# Fitting a minibinder to an RNA 2',3'-cyclic phosphodiesterase

How can a small protein grip a surface where charged and polar groups, already well solvated by water, lie among scattered hydrophobic side chains? That is the problem posed by this site on an RNA 2',3'-cyclic phosphodiesterase from Bacillaceae. All structures and binding outcomes here are computed predictions, and none has been checked by experiment.

Target sequence: MNTHYFIGIKIPSNLATSIVEARDTTNLHETHKILPVAEDLHITLYYLGQIEQNSVDQIIQSLDQNIDWKSFDLTTNGISHFGNNLTPRVVYTALKESESLTLLQEKVTRTISNYIEVDNRKEFNAHITIAKKWASKGLLSMENFPLESTTFKVTNISLFRVSPTNTPRYEELYIMHSGGG

Starting 92-residue minibinder: NEEEEKEAEIERLVEQMFVLQQQLHIVQRQIDQIRANNPPGDPEAEAAIAALERILEAILAVYNPLSERYDDLVPADVAGGMSRAQKRYQRQ

This is the structural model for those sequences.
């Protein structure tokens, strides 16, 4: 049985709770099969998928030893989606553009590429998924999303293990802190 | 090979979903036009909207299994970004 892994940024608990509370005022529970719990909210930096444990261990060791980055702020920017606006596959909390986030993602991807083949066809699109797997008998009709833009600090990235039958689904196996410089 | 077959299936799903989404947009525009041209609660307008909503439901019954299959092949929640097929899909 092969386990799925990804590298990502866990959303701070206060912000994650606020996002879920705002989501709970919408009808997304009627339109999508999966609404992540607050503990599972994250930004994916790189999806590793099913890889051998030795590769996971090598990637983590290299990320912990070789990646050098400073903490930075991110700011949420309302709601958006992947897929059609009437039947979105994924609904997410958007983020304001961040050079620091883009550079961090590039460093992570570059490090990973030393150990496994990376998929260069995908463009990085930072987001915080709040609903996924469209399954409605009607079209999406969202009114208000009552969450003001919120700024939070990114101080670490993590390796997550995916357990799709569990809640929470994502176990934070290894935390890698930003350096002082 | 297996990767080529997967990509071909994704392309077929995107094409099928695109056609259905164009139909959904057409029906939704018809509903919107009825609402814009009639007072809220007008009985004939509401009956026409209800008939169009049944058409939306019928289209979604075909669309939803395709969307589910696409999500099985392209799980966006852990992928971190849009695939090439998904980008093409949104540009349409």
């Amino acid at each position: 049985m092969n386990t799925h892994y990804f590298i990502g940024i866990k959303i701070p608990s206060n912000l994650a709770t606020s996002i879920v509370e705002a989501r709970d005022t919408t009808n997304l529970h009627e339109t999508h099969k999966i609404l992540p719990v607050a503990e599972d909210l994250h930004i994916t930096l790189y999806y590793l998928g099913q890889i051998e444990q030795n590769s996971v261990d090598q990637i983590i060791q290299s990320l912990d030893q070789n990646i050098d980055w400073k903490s930075f702020d991110l700011t949420t920017n309302g709601i958006s989606h992947f897929g059609n606006n009437l039947t979105p596959r994924v609904v997410y909390t958007a983020l304001k553009e961040s050079e620091s986030l883009t550079l961090l993602q590039e460093k992570v991807t570059r490090t990973i590429s030393n150990y496994i083949e990376v998929d260069n066809r995908k463009e990085f699109n930072a987001h915080i998924t709040i609903a996924k797997k469209w399954a409605s008998k009607g079209l999406l009709s969202m009114e208000n999303f009552p969450l003001e833009s919120t700024t939070f600090k990114v101080t670490n990235i993590s390796l997550f293990r995916v357990s799709p039958t569990n809640t929470p689904r994502y176990e934070e196996l290894y935390i890698m802190h930003s350096g002082g410089g | 090979n297996e990767e080529e077959e997967k990509e071909a299936e994704i392309e077929r799903l995107v094409e099928q979903m695109f056609v259905l989404q164009q139909q959904l947009h057409i029906v939704q525009r018809q509903i919107d036009q009825i609402r814009a041209n009639n007072p809220p609660g007008d009985p004939e307008a509401e009956a026409a909207i209800a008939a169009l909503e049944r058409i939306l439901e019928a289209i979604l019954a075909v669309y939803n299994p395709l969307s589910e299959r696409y999500d099985d092949l392209v799980p966006a929640d852990v992928a971190g970004g849009m695939s090439r097929a998904q980008k093409r899909y949104q540009r349409q």

The binder meets the target with three helices and the loop between helices 2 and 3. Each round is compared with the parent sequence, meaning the best design so far.

## Helix 2 and the binder's loop

Can L56I be regarded as beneficial for engaging the target? Yes, it is predicted to be beneficial, and it enters the parent sequence. Leucine and isoleucine at this helix 2 position both rest against target L139, while binder H25 loses its packing against target N84. The branched shape of isoleucine may fit better, but the contacts do not explain the gain.

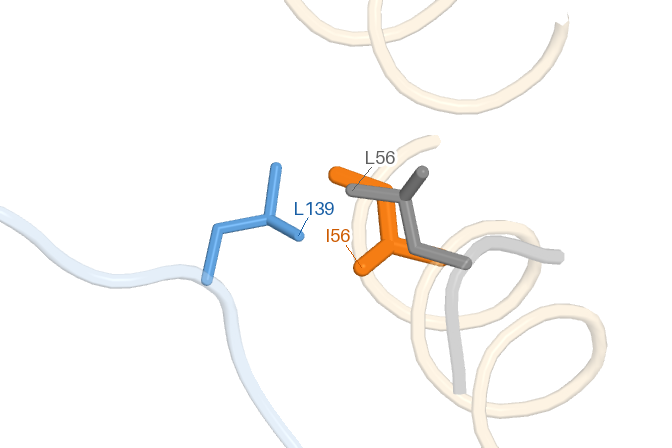
L56I beside target L139, with the old side chain in gray, the new one in orange and the target in blue. Throughout, dashed lines are the polar contacts of just the one model drawn; the discussion ignores those that don't recur across predictions.

Is the E57D variant affinity-enhancing, affinity-reducing or neutral? It is predicted to be strongly affinity-reducing, so E57 stays. This helix 2 glutamate only grazes target K137, yet with aspartate the binder cannot be placed reliably. The change keeps the charge and removes a methylene, so reach or aspartate's lower helix propensity may matter.

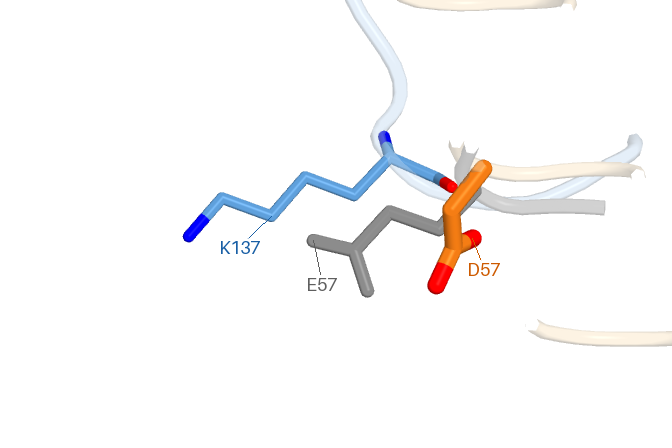
E57D beside target K137.

Would you keep the V78E variant or drop it? Either way, predicted binding hardly shifts, and the parent sequence stands. Valine in the binder's loop just brushes target K122, whereas glutamate forms a salt bridge with it. The cost of stripping water from the charges may cancel their attraction.

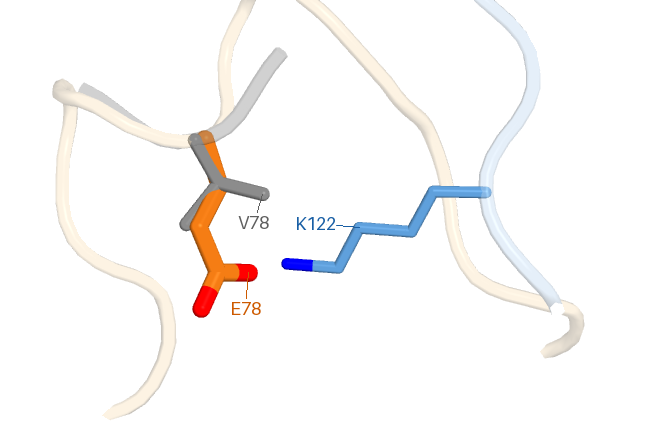
V78E with target K122.

How would you characterise the impact of L60Q/D71E on the bound state? The modelled bound state is greatly destabilised, and neither change is kept. In the parent's helix 2, L60 lies against target K137, G138 and L139, and D71 forms a salt bridge with target R89. The variant has no dependable binding pose. A polar amide may suit the leucine's niche poorly, but this round cannot separate the changes.

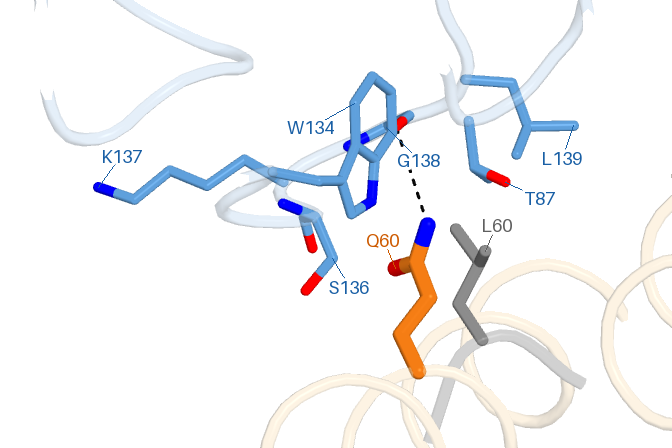
L60Q among target T87, W134 and the stretch from S136 to L139.

What's the binding outcome of Y63W? No meaningful shift is predicted, so tyrosine stays. On helix 2, Y63 hydrogen-bonds to target T87 and leans on T87 and W134. Tryptophan keeps the T87 interactions and exchanges W134 for target N84. Elsewhere, binder K87 gains a salt bridge to target E123, and binder Q90 gains hydrogen bonds to target R89 and the G83 backbone, with no evident net benefit.

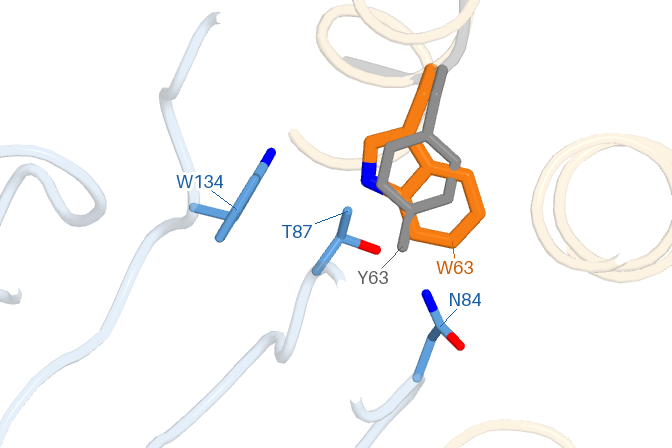
Y63W with target N84, T87 and W134.

Can G80I be regarded as beneficial? No, it is predicted to be inconsequential and is not adopted. The loop glycine sits at the edge of contact with target E123 and N125. Isoleucine instead reaches target Y46 and K122, while binder Q90 loses its hydrogen bond to the target's G83 backbone. The added hydrophobic contact may be offset by rearrangement of the loop.

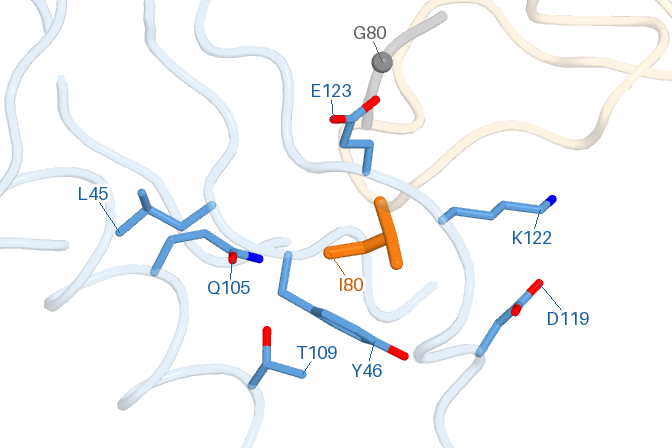
G80I near target Y46, K122 and E123, with the old binder laid onto the new pose.

## Around target R89

How would you classify D71E on its own? It is affinity-reducing in the prediction, so D71 remains. Both acids form a salt bridge from helix 2 to target R89, and glutamate also lies against the arginine. Its extra length may make the pairing less comfortable. The loss is milder than with L60Q/D71E, suggesting that L60Q adds harm in that pair.

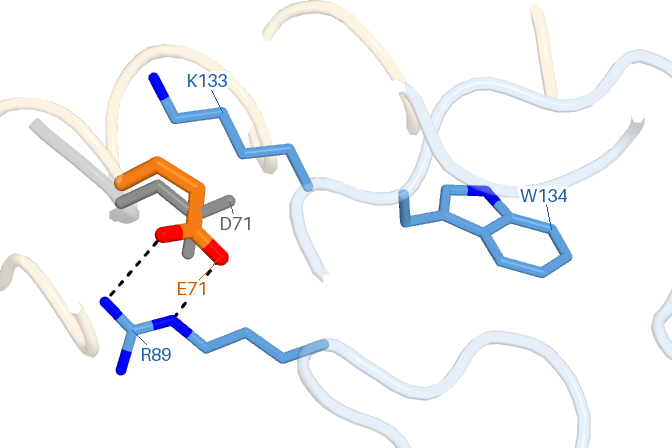
D71E with target R89, K133 and W134.

Would you keep or drop Q86E? Keep it, since predicted binding improves, and it joins the parent sequence. Glutamine on helix 3 has no lasting target contact, but the similarly sized glutamate forms a salt bridge with target R89. Binder K87 also pairs with target E123. These charge pairs plausibly outweigh the hydrogen bonds lost between the binder's V74 backbone and target R89, and between binder Q90 and the target's G83 backbone.

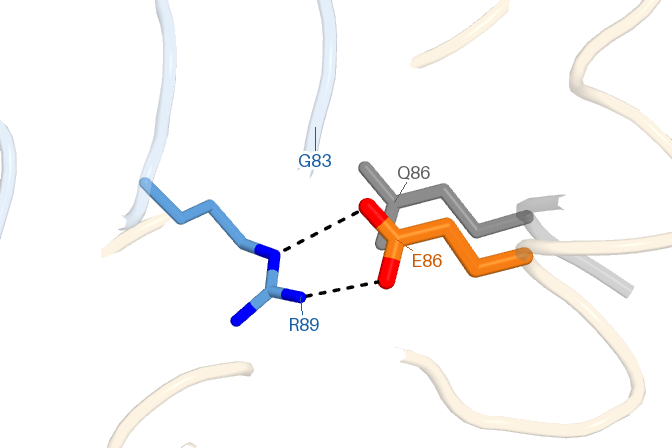
Q86E beside target G83 and R89.

## Along target T87 and W134

What does L60Y/K87G do to the bound state? It is predicted to be severely destabilised, and both changes are dropped. Tyrosine at position 60 keeps contact with target K137 and G138, adds T87 and W134, and hydrogen-bonds to the L86 backbone, but leaves L139. Binder L24 and Q28 lose target L139 too. On helix 3, glycine removes the salt bridge to target E123.

New contacts from binder Q21, L24 and Q90 to target T87, L86 and G83, respectively, do not compensate. Disrupted packing around L139 is a plausible cause, though glycine may also weaken its helix, and neither change is tested alone.

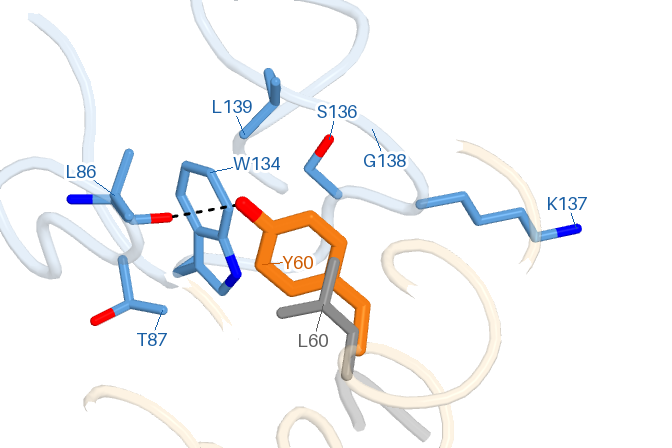
L60Y among target L86, T87, W134 and the stretch from S136 to L139.

What's the binding outcome of Y63H? An improvement is predicted, and H63 passes into the parent sequence. Histidine stays against target T87 but, in this model, gives up tyrosine's hydrogen bond to it and the contact with target W134. A smaller polar ring may sit more easily beside this target loop, although the contacts alone do not account for the gain.

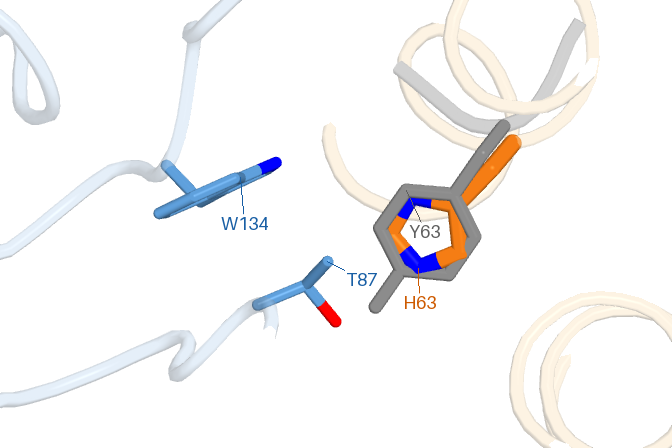
Y63H with target T87 and W134.

Can N64F be regarded as beneficial for engaging the target? No, it is predicted to be highly detrimental, so N64 stays. From helix 2, the asparagine hydrogen-bonds to target W134 and the backbone of S136. With phenylalanine, no trustworthy bound arrangement emerges. Its bulky ring cannot replace those bonds, which probably explains the loss.

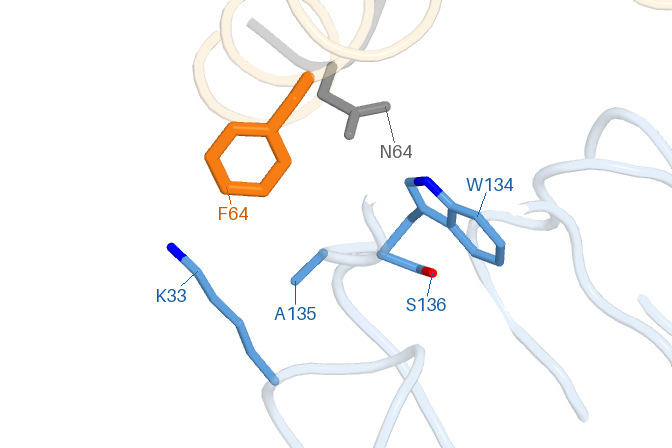
N64F near target K33, W134, A135 and S136.

## The binder's loop and the helices around it

Is V78Q/K87E affinity-enhancing, affinity-reducing or neutral? It is computed to be neutral, and neither change is carried forward. Glutamine in the loop rests on target Y47, as valine does in the current parent sequence. On helix 3, a faint lysine contact with target E123 gives way to a glutamate near that like charge, while binder D77 gains a hydrogen bond to target Y170. The effects may be small or may cancel.

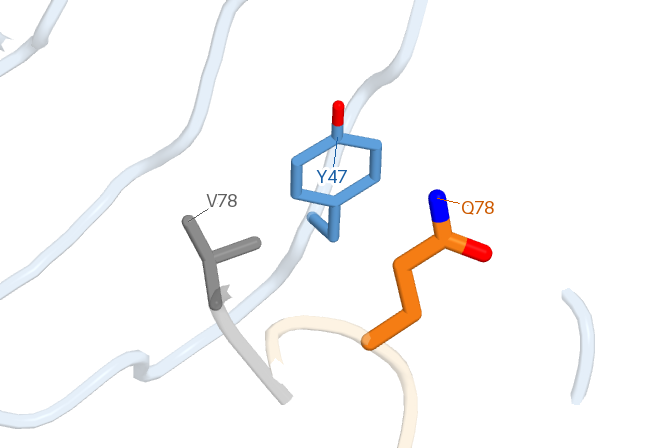
V78Q beside target Y47, with the old binder laid onto the new pose.

Would you keep or drop V78E in this parent sequence? Either way, expected binding again stays about level, so valine remains. Glutamate preserves the contact with target Y47 and adds a salt bridge to target K122, and the binder's G80 backbone gains a hydrogen bond to target N125. As before, pairing with this lysine seems to bring little net reward.

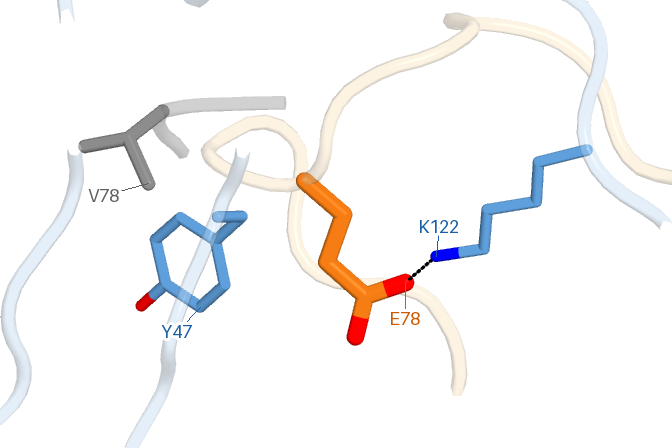
V78E with target Y47 and K122, with the old binder superimposed on the new pose.

How would you characterise the impact of H63W? The modelled bound state is greatly destabilised, and histidine is retained. Tryptophan still lies against target T87 and adds a hydrogen bond to it, but binder H25 loses its hydrogen bond to target N84. The large ring may disturb helix 1. Since tryptophan roughly matches tyrosine in an earlier parent sequence, the penalty probably also reflects losing histidine's advantage, or the changed background.

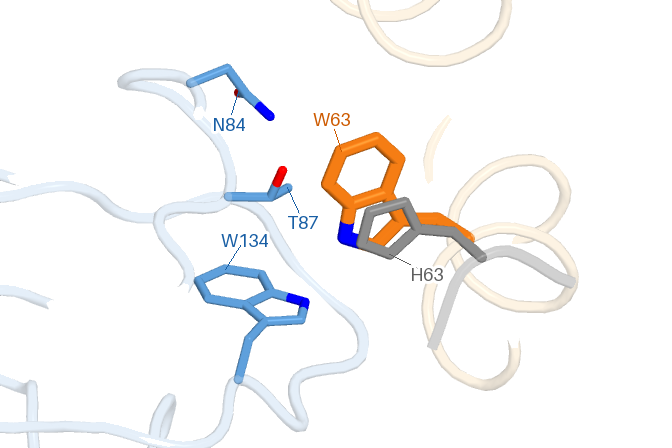
H63W with target N84, T87 and W134.

What's the binding outcome of V27L/V78W? An improvement is predicted, and both changes are kept. Position 27 on helix 1 has no persistent target contact with either side chain. In the loop, tryptophan extends valine's contact with target Y47 to K122 as well. Binder A76 also settles against target V90 and K132, and its backbone hydrogen-bonds to target H127. The broad ring may seat the loop better, but an indirect contribution from L27 cannot be excluded.

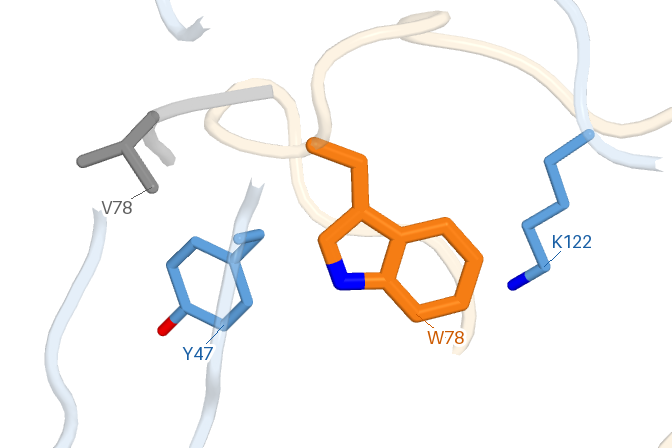
V78W against target Y47 and K122, with the old binder laid onto the new pose.

## The whole interface

The best design carries V27L/L56I/Y63H/V78W/Q86E. It is predicted to bind far better than the start, with a confidently modelled interface.

Final sequence: NEEEEKEAEIERLVEQMFVLQQQLHILQRQIDQIRANNPPGDPEAEAAIAALERIIEAILAVHNPLSERYDDLVPADWAGGMSRAEKRYQRQ

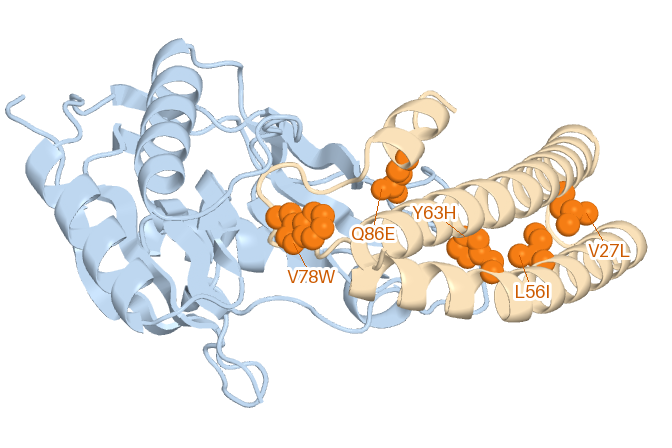
The final complex, with the target in pale blue, the binder in pale orange and side chains that differ from the start as orange spheres.

What does this target want from a binder? The predictions favor aliphatic packing around target L139, supplied by binder L24, I56 and L60. They favor compact polar side chains nearby, with binder H63 against target T87, H25 bonded to target N84, and N64 bonded to target W134 and S136. Target R89 is best served by acids, aspartate at binder position 71 and glutamate at 86. Tryptophan at binder position 78, against target Y47 and K122, is favored in combination with L27.

In the binder, the predictions argue against shortening E57, lengthening D71, putting phenylalanine at 64 or replacing H63 with tryptophan. Glutamine and tyrosine at 60 are also suspect, though each appears only alongside another change. Extra contacts are not enough in themselves, since a salt bridge from position 78 and added packing from position 80 both leave predicted binding about where it is.